Nanobody designs against an EB domain-containing protein

The target is an EB domain-containing protein from a Nitrospiraceae bacterium.

Target sequence: MSKTIDDMKLEISDDIINNTTKCNNGLSCLSGERACLCEIEDNFNCKVLFVKPNNLQTCSYRMSFGYSYVCTCPTRKEIFRLYRI

Starting nanobody, numbered sequentially along the chain: EVQLVESGGGLVQPGGSLRLSCAASGFTISDAFIAWFRQAPGKEREGVSGIYSGEGFTYYADSVKGRFTISSDNAKNTVYLQMNSLRPEDTAVYYCARIEDDDYYYSGSLSIYYWGKGTLVTVSS

Predicted complex (target, then binder):
Amino acid sequence: MSKTIDDMKLEISDDIINNTTKCNNGLSCLSGERACLCEIEDNFNCKVLFVKPNNLQTCSYRMSFGYSYVCTCPTRKEIFRLYRI
Amino acid sequence: EVQLVESGGGLVQPGGSLRLSCAASGFTISDAFIAWFRQAPGKEREGVSGIYSGEGFTYYADSVKGRFTISSDNAKNTVYLQMNSLRPEDTAVYYCARIEDDDYYYSGSLSIYYWGKGTLVTVSS
């Protein structure tokens, strides 16, 4: 039985979580629910993420880049590296 | 020590051109995403263009697409931004930044931005 993202609670290293000190959303992305994850628009080598954020969310880890954002959130990047979501 | 040094800013008339340089030391630019950001007075810093030269990737903000060209010379460990058809709204301090490095996970460190000190571009008649 393959898991879906909606049925998962994501497990990320405590070191990464503890160093994600500027999150404005209480690390809600760790629930794995789609509404809590910024949509990945593009990535390169799992190291550079371009995201379309959820509506009305603020986030200290993203910077405008045209109509997209580059994401520097340690936790969001690790979720993508491990779970490809 | 990681360092990024910008140069090439100046005063130019609308429609003119400038070429900015970002000389990097302490890391190999082909292993990282290097981007130009700019900040106009009273505005937030915004991404302009980026390059991941090891993968042949370039990216442009819509406002500069077709006018600006990012490139690299990996032998000189330097990234360039060719800015053509400049407009007064391009006036800003331009910063070079490293956003991600291949060694992030192996070092146990989180993602770290490294910023240059910036170079001023003024587009005015």
């Amino acid at each position: 039985m393959s898991k879906t993202i909606d049925d998962m609670k994501l497990e990320i290293s405590d070191d990464i979580i503890n160093n994600t000190t500027k999150c404005n959303n209480g690390l809600s992305c760790l629930s794995g629910e789609r509404a809590c994850l910024c949509e990945i628009e593009d990535n390169f080598n799992c190291k550079v993420l371009f995201v379309k954020p959820n509506n009305l969310q603020t986030c200290s880890y993203r910077m405008s880049f045209g109509y997209s954002y580059v994401c520097t959130c340690p936790t969001r990047k690790e979720i993508f590296r491990l779970y490809r979501i | 020590e990681v360092q990024l040094v910008e140069s090439g800013g100046g005063l130019v008339q609308p429609g003119g051109s400038l070429r900015l340089s970002c000389a990097a030391s302490g890391f190999t630019i082909s292993d990282a995403f290097i981007a130009w950001f700019r900040q106009a007075p009273g505005k937030e810093r915004e991404g302009v263009s980026g390059i991941y030269s090891g993968e042949g990737f370039t990216y442009y903000a819509d406002s500069v697409k077709g006018r600006f060209t990012i490139s690299s010379d990996n032998a000189k460990n330097t990234v360039y931004l060719q800015m053509n058809s400049l407009r007064p709204e391009d006036t800003a301090v331009y910063y070079c930044a490293r956003i991600e490095d291949d060694d992030y996970y192996y070092s146990g460190s989180l993602s770290i931005y490294y910023w240059g000190k910036g170079t001023l571009v003024t587009v005015s008649s």

All structures and binding changes here are computed predictions, not measurements.

1. Problem: The starting nanobody is the first template. What follows from changing its alanine 35 to valine, glutamate 100 to tryptophan and tyrosine 105 to arginine? Solution: Predicted binding is reduced, so the template stays. The original residues meet target Phe65, Lys77 and Arg81, respectively. Tryptophan cannot replace the salt bridge to Lys77, a plausible cost, but the new complex is too uncertain to interpret.

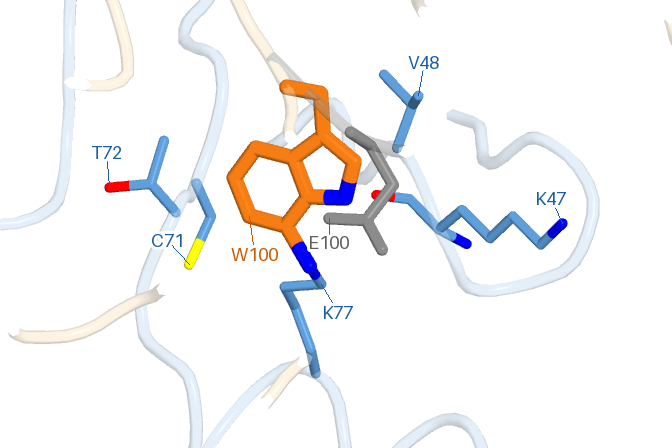
Glutamate 100 to tryptophan, with the old side chain gray, the new one orange and target residues, including Lys47 and Lys77, blue. Throughout, dashed lines are the polar contacts of just the one model drawn; some don't hold up in repeat predictions, and the text doesn't count them.

2. Problem: How does the binder fare with phenylalanine 33 to tyrosine, tyrosine 104 to threonine and tyrosine 105 to tryptophan? Solution: It is predicted to bind more weakly and is set aside. Binder Phe33 rests against target Val48 and Phe50, a nonpolar patch that may disfavor a hydroxyl. Without a reliable pose, this remains a guess.

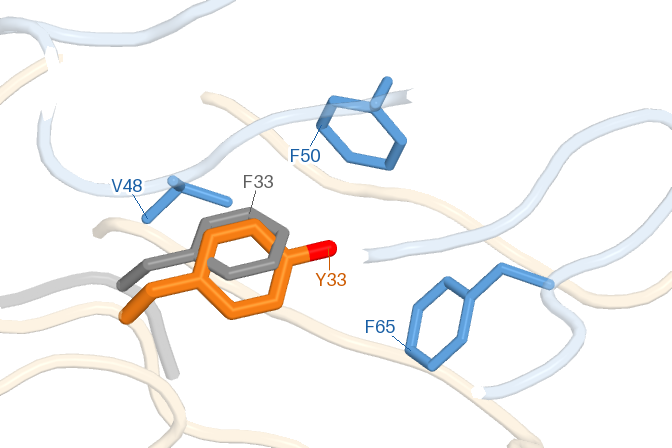
Phenylalanine 33 to tyrosine, beside target Val48, Phe50 and Phe65.

3. Problem: What about phenylalanine 33 to serine, phenylalanine 57 to leucine and tyrosine 105 to phenylalanine? Solution: These substitutions are expected to hurt, and none is kept. The binder loses two rings that together cover target Phe44, Val48 and Phe50. Poorer hydrophobic packing seems likely, though the design cannot be placed with confidence.

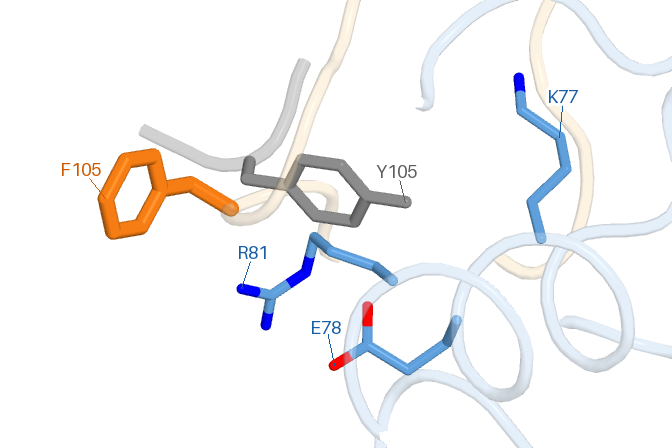
Tyrosine 105 to phenylalanine, overlaid on the earlier pose near target Lys77, Glu78 and Arg81.

4. Problem: In the binder's CDR3 loop, what comes of leucine 110 to glycine and tyrosine 113 to valine? Solution: Predicted affinity rises, and this design becomes the template. Both positions loosen their contacts, Gly110 with target Asn19 and Val113 with target Met63 and Thr72. However, binder Ser107 and Ser111 gain hydrogen bonds to target Asn19 and Thr72, respectively, so shedding bulk may let the loop settle differently.

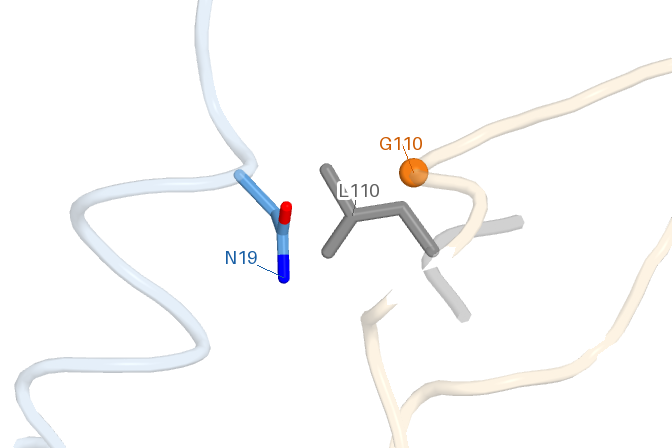
Leucine 110 to glycine near target Asn19, with the old binder overlaid on the new pose.

5. Problem: What is the effect of tyrosine 105 to aspartate with glycine 108 to tyrosine? Solution: Predicted binding is essentially unchanged, and the template stays. Binder Tyr108 lies against target Asn19 and Pro74, while position 105 has no lasting contact before or after. Binder Ser107 loses its bond to Asn19, so gains and losses may cancel.

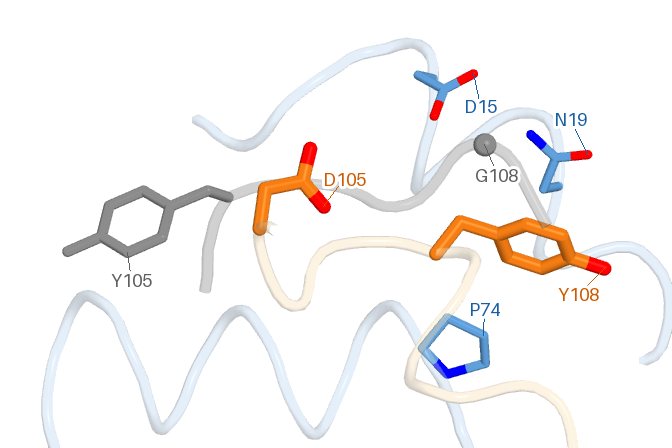
Glycine 108 to tyrosine and tyrosine 105 to aspartate, overlaid in the new pose near target Asp15, Asn19 and Pro74.

6. Problem: How do isoleucine 99 to leucine, glutamate 100 to proline and serine 111 to aspartate compare with the template? Solution: The design is predicted to bind more tightly, and all three carry forward. Leu99 fits against target Met63, Val70 and Thr72, whereas isoleucine only grazes this surface. Pro100 meets target Thr72 and bonds through its backbone to target Lys77. Asp111 trades serine's bond to the Thr72 backbone for hydrogen bonds with target Thr21 and Tyr61, whose donor groups suit a carboxylate. Any of the three may contribute.

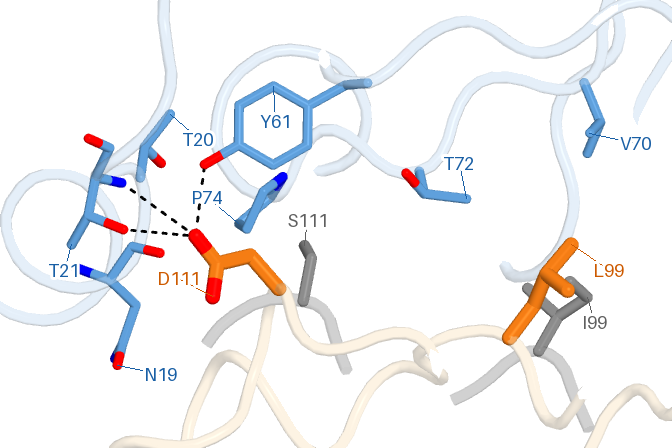
Serine 111 to aspartate and isoleucine 99 to leucine, with target Thr21, Tyr61, Val70 and Thr72.

7. Problem: What happens with aspartate 101 to tyrosine, serine 107 to threonine and aspartate 111 to arginine? Solution: Predicted affinity falls, leaving the template in place. Arg111 bonds to target Asn19 but gives up target Thr21 and Tyr61, probably because a long cation cannot stand in for a short hydrogen-bond acceptor. The other two positions make little contact either way.

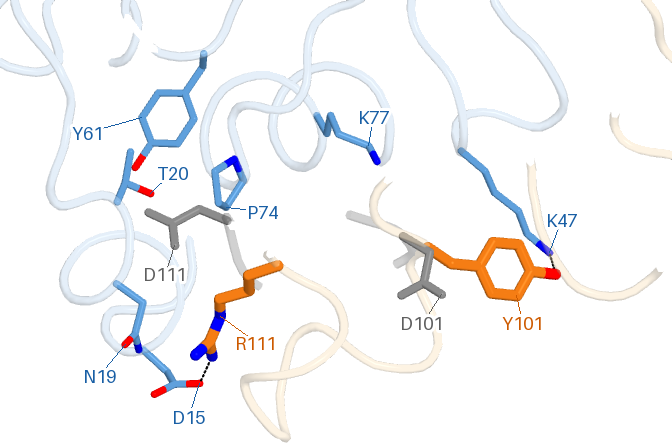
Aspartate 111 to arginine and aspartate 101 to tyrosine, with target Asn19, Lys47, Tyr61 and Lys77.

8. Problem: Where do tyrosine 52 to tryptophan, phenylalanine 57 to tyrosine and tyrosine 106 to proline lead? Solution: Predicted binding is improved, giving a new template. Trp52 retains contact with target Lys47 and Val48, while Tyr57 keeps target Phe44 but leaves Phe50. The backbones of binder Ser109 and Gly110 gain hydrogen bonds to target Asn19. Pro106 may shape the loop for these bonds, although its effect is not isolated.

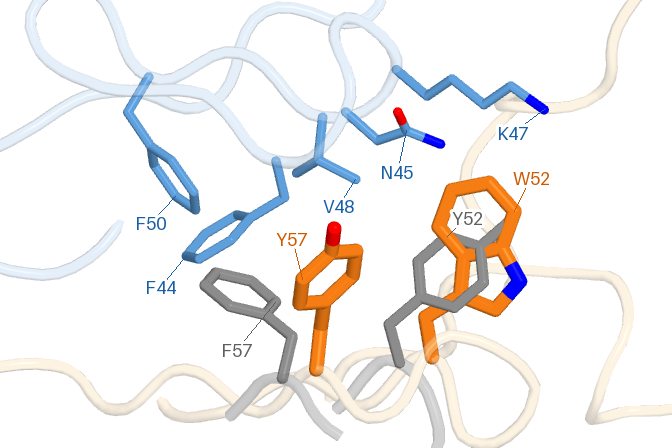
Tyrosine 52 to tryptophan and phenylalanine 57 to tyrosine, with target Phe44, Lys47, Val48 and Phe50.

9. Problem: What results from tyrosine 104 to aspartate, serine 107 to threonine and isoleucine 112 to tyrosine? Solution: Predicted affinity holds about level, and the template is retained. Binder position 104 loses contact with target Asp15, and the bonds from binder Ser109 and Gly110 to target Asn19 disappear. Binder Ala61 now meets target Phe65, but the contacts do not clearly explain the even result.

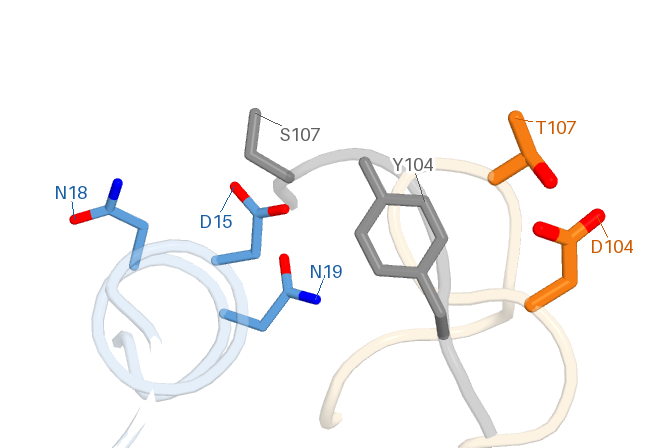
Tyrosine 104 to aspartate and serine 107 to threonine, near target Asp15, Asn18 and Asn19.

10. Problem: How does a design with glycine 110 to serine, aspartate 111 to leucine and valine 113 to threonine fare? Solution: It is predicted to bind far more weakly and is dropped. Leu111 still touches target Asn19 and Pro74, but the hydrogen bonds to target Thr21, Lys22 and Tyr61 vanish. Binder positions 109 and 110 also lose their bonds to Asn19. Nonpolar contact apparently cannot replace this network.

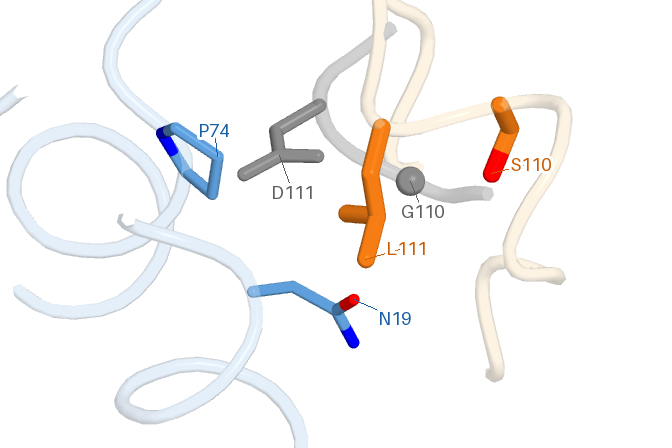
Aspartate 111 to leucine and glycine 110 to serine, overlaid in the new pose near target Asn19 and Pro74.

11. Problem: What do glutamate 55 to isoleucine and glycine 108 to leucine do? Solution: The pair is expected to hurt and is not kept. Ile55 only brushes target Phe44 and Asn45, while binder positions 108 to 110 lose their backbone bonds to target Asn19. Leucine may disturb this turn, although an earlier template tolerates tyrosine at 108 in design 5.

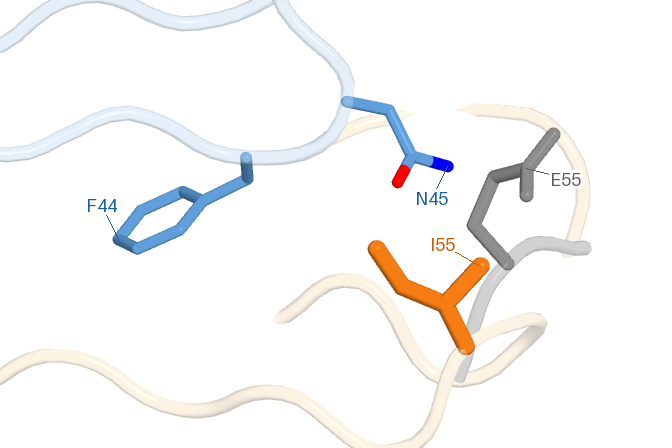
Glutamate 55 to isoleucine, beside target Phe44 and Asn45.

12. Problem: What follows from proline 106 to asparagine with aspartate 111 to leucine? Solution: Predicted binding is greatly reduced, and the template stands. Leu111 again forfeits the bonds to target Thr21, Lys22 and Tyr61, and the neighboring binder backbone releases target Asn19. The resemblance to design 10 points to the loss of Asp111, though neither design changes it alone.

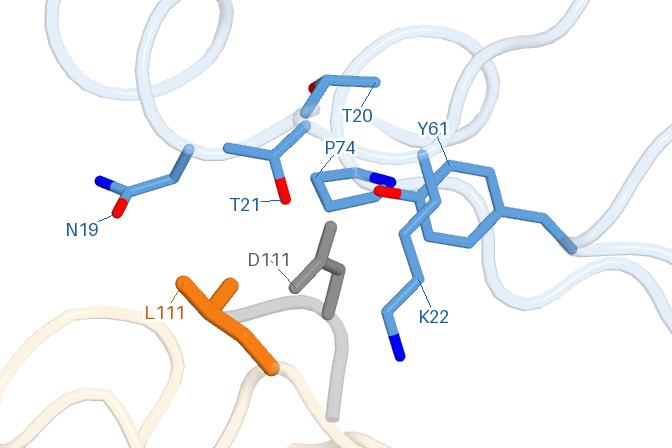
Aspartate 111 to leucine, among target Asn19, Thr21, Lys22, Tyr61 and Pro74.

13. Problem: What is the outcome of phenylalanine 33 to leucine, leucine 99 to tryptophan and proline 100 to valine? Solution: Predicted affinity falls sharply, so none carries forward. Trp99 keeps target Val70 but loses Met63 and Thr72, and Val100 lacks proline's contacts with target Thr72 and Lys77. The binder shifts, and its Ala35 and Phe37 leave target Phe65. Tryptophan may be too large for a site that accepts leucine or isoleucine.

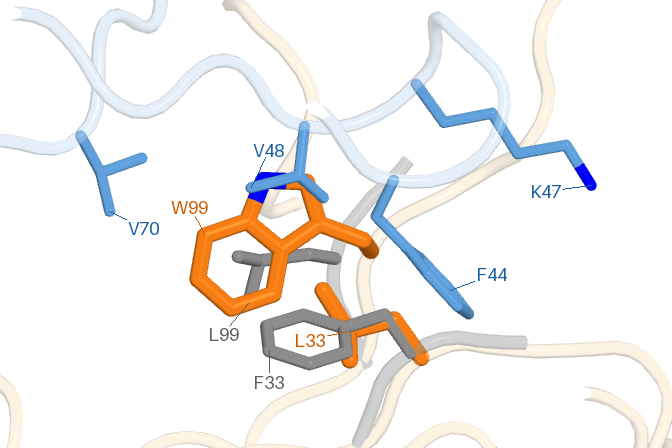
Leucine 99 to tryptophan and phenylalanine 33 to leucine, overlaid in the new pose near target Val48 and Val70.

14. Problem: How does the binder respond to alanine 35 to tryptophan and tyrosine 59 to phenylalanine? Solution: It is predicted to bind more weakly, and the template stays. Both residues keep their contacts, with Trp35 adding target Val48, Phe50 and Val70, and Phe59 adding target Phe44. Yet binder Phe37 loses target Phe65, and binder Trp52 loses Val48. The large new ring may displace useful neighbors.

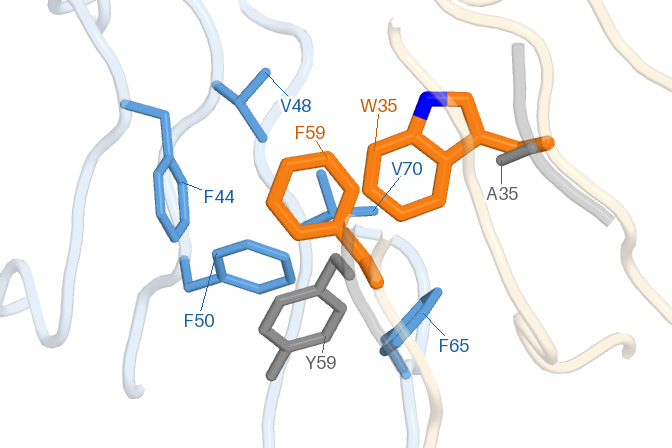
Tyrosine 59 to phenylalanine and alanine 35 to tryptophan, with target Phe44, Val48, Phe50, Phe65 and Val70.

15. Problem: What comes of proline 100 to isoleucine, aspartate 103 to threonine and aspartate 111 to proline? Solution: The combination is expected to hurt badly and is discarded. Ile100 touches target Val48 instead of Thr72 and Lys77, while Pro111 retains only target Pro74. Proline has neither a carboxylate nor a backbone NH, which probably explains the hydrogen bonds lost at 111. Position 103 stays out of steady contact.

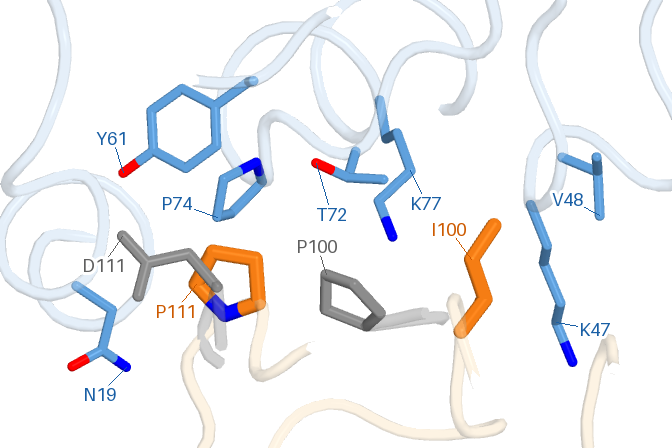
Aspartate 111 to proline and proline 100 to isoleucine, with target Val48, Tyr61, Thr72, Pro74 and Lys77.

16. Problem: What happens with tyrosine 104 to aspartate and serine 109 to arginine? Solution: Predicted affinity rises, and both are kept. Asp104 leaves target Asp15 and only skims Asn19, while Arg109 preserves the backbone bond to target Asn19. Elsewhere, binder Asp101 and Asp102 form salt bridges with target Lys47, and binder Tyr105 settles against target Ile16, suggesting an indirect benefit. Asp104 also appears in the neutral design 9, but with different partners, so the credit cannot be assigned.

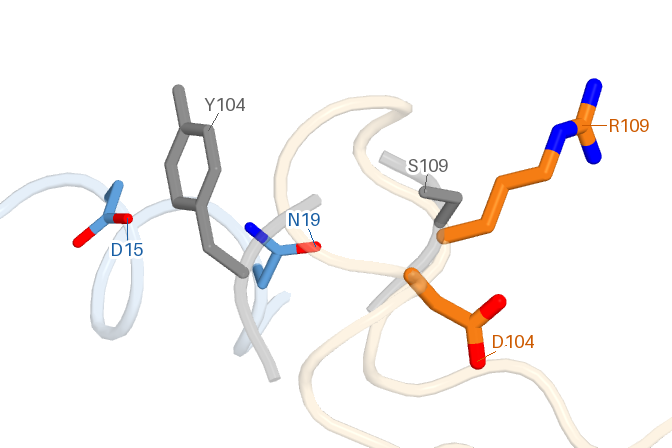
Serine 109 to arginine and tyrosine 104 to aspartate, near target Asp15 and Asn19.

Design 16 is the best overall and is predicted to bind far more tightly than the starting nanobody. It combines the substitutions of designs 4, 6, 8 and 16.

Final sequence: EVQLVESGGGLVQPGGSLRLSCAASGFTISDAFIAWFRQAPGKEREGVSGIWSGEGYTYYADSVKGRFTISSDNAKNTVYLQMNSLRPEDTAVYYCARLPDDDDYPSGRGDIVYWGKGTLVTVSS

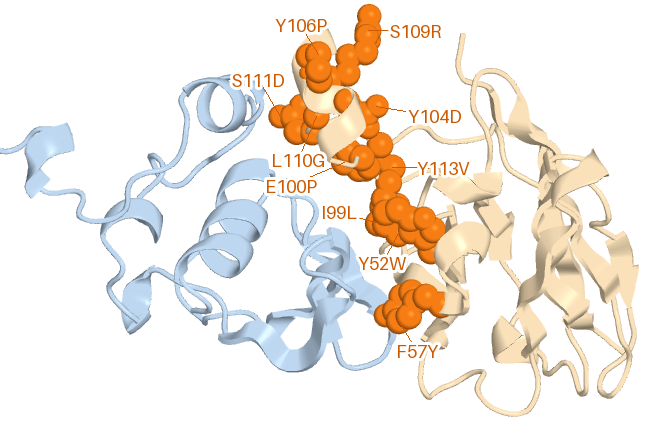
The final complex, with the target pale blue, the binder pale orange and side chains that differ from the start as orange spheres.

The predictions favor a hydrophobic binder face beside a polar CDR3 loop. Aromatic residues at binder positions 33, 37, 52, 57, 59 and 115 cover target Phe44, Val48, Phe50, Met63 and Phe65, with a small alanine at binder position 35. Leucine at 99 and proline at 100 suit the surface around target Val70 and Thr72.

In the loop, they favor a short, acidic Asp111 bonded to target Thr21, Lys22 and Tyr61, and aspartates at 101 and 102 facing target Lys47. They also favor a turn that offers its backbone to target Asn19, here containing binder Pro106, Gly108 and Gly110.

They disfavor replacing binder Asp111 with a nonpolar or positive residue, enlarging Ala35, placing tryptophan at 99, exchanging Pro100 for valine or isoleucine, and altering Phe33. Because every design changes several residues, each preference is an inference, with Asp111 the best supported.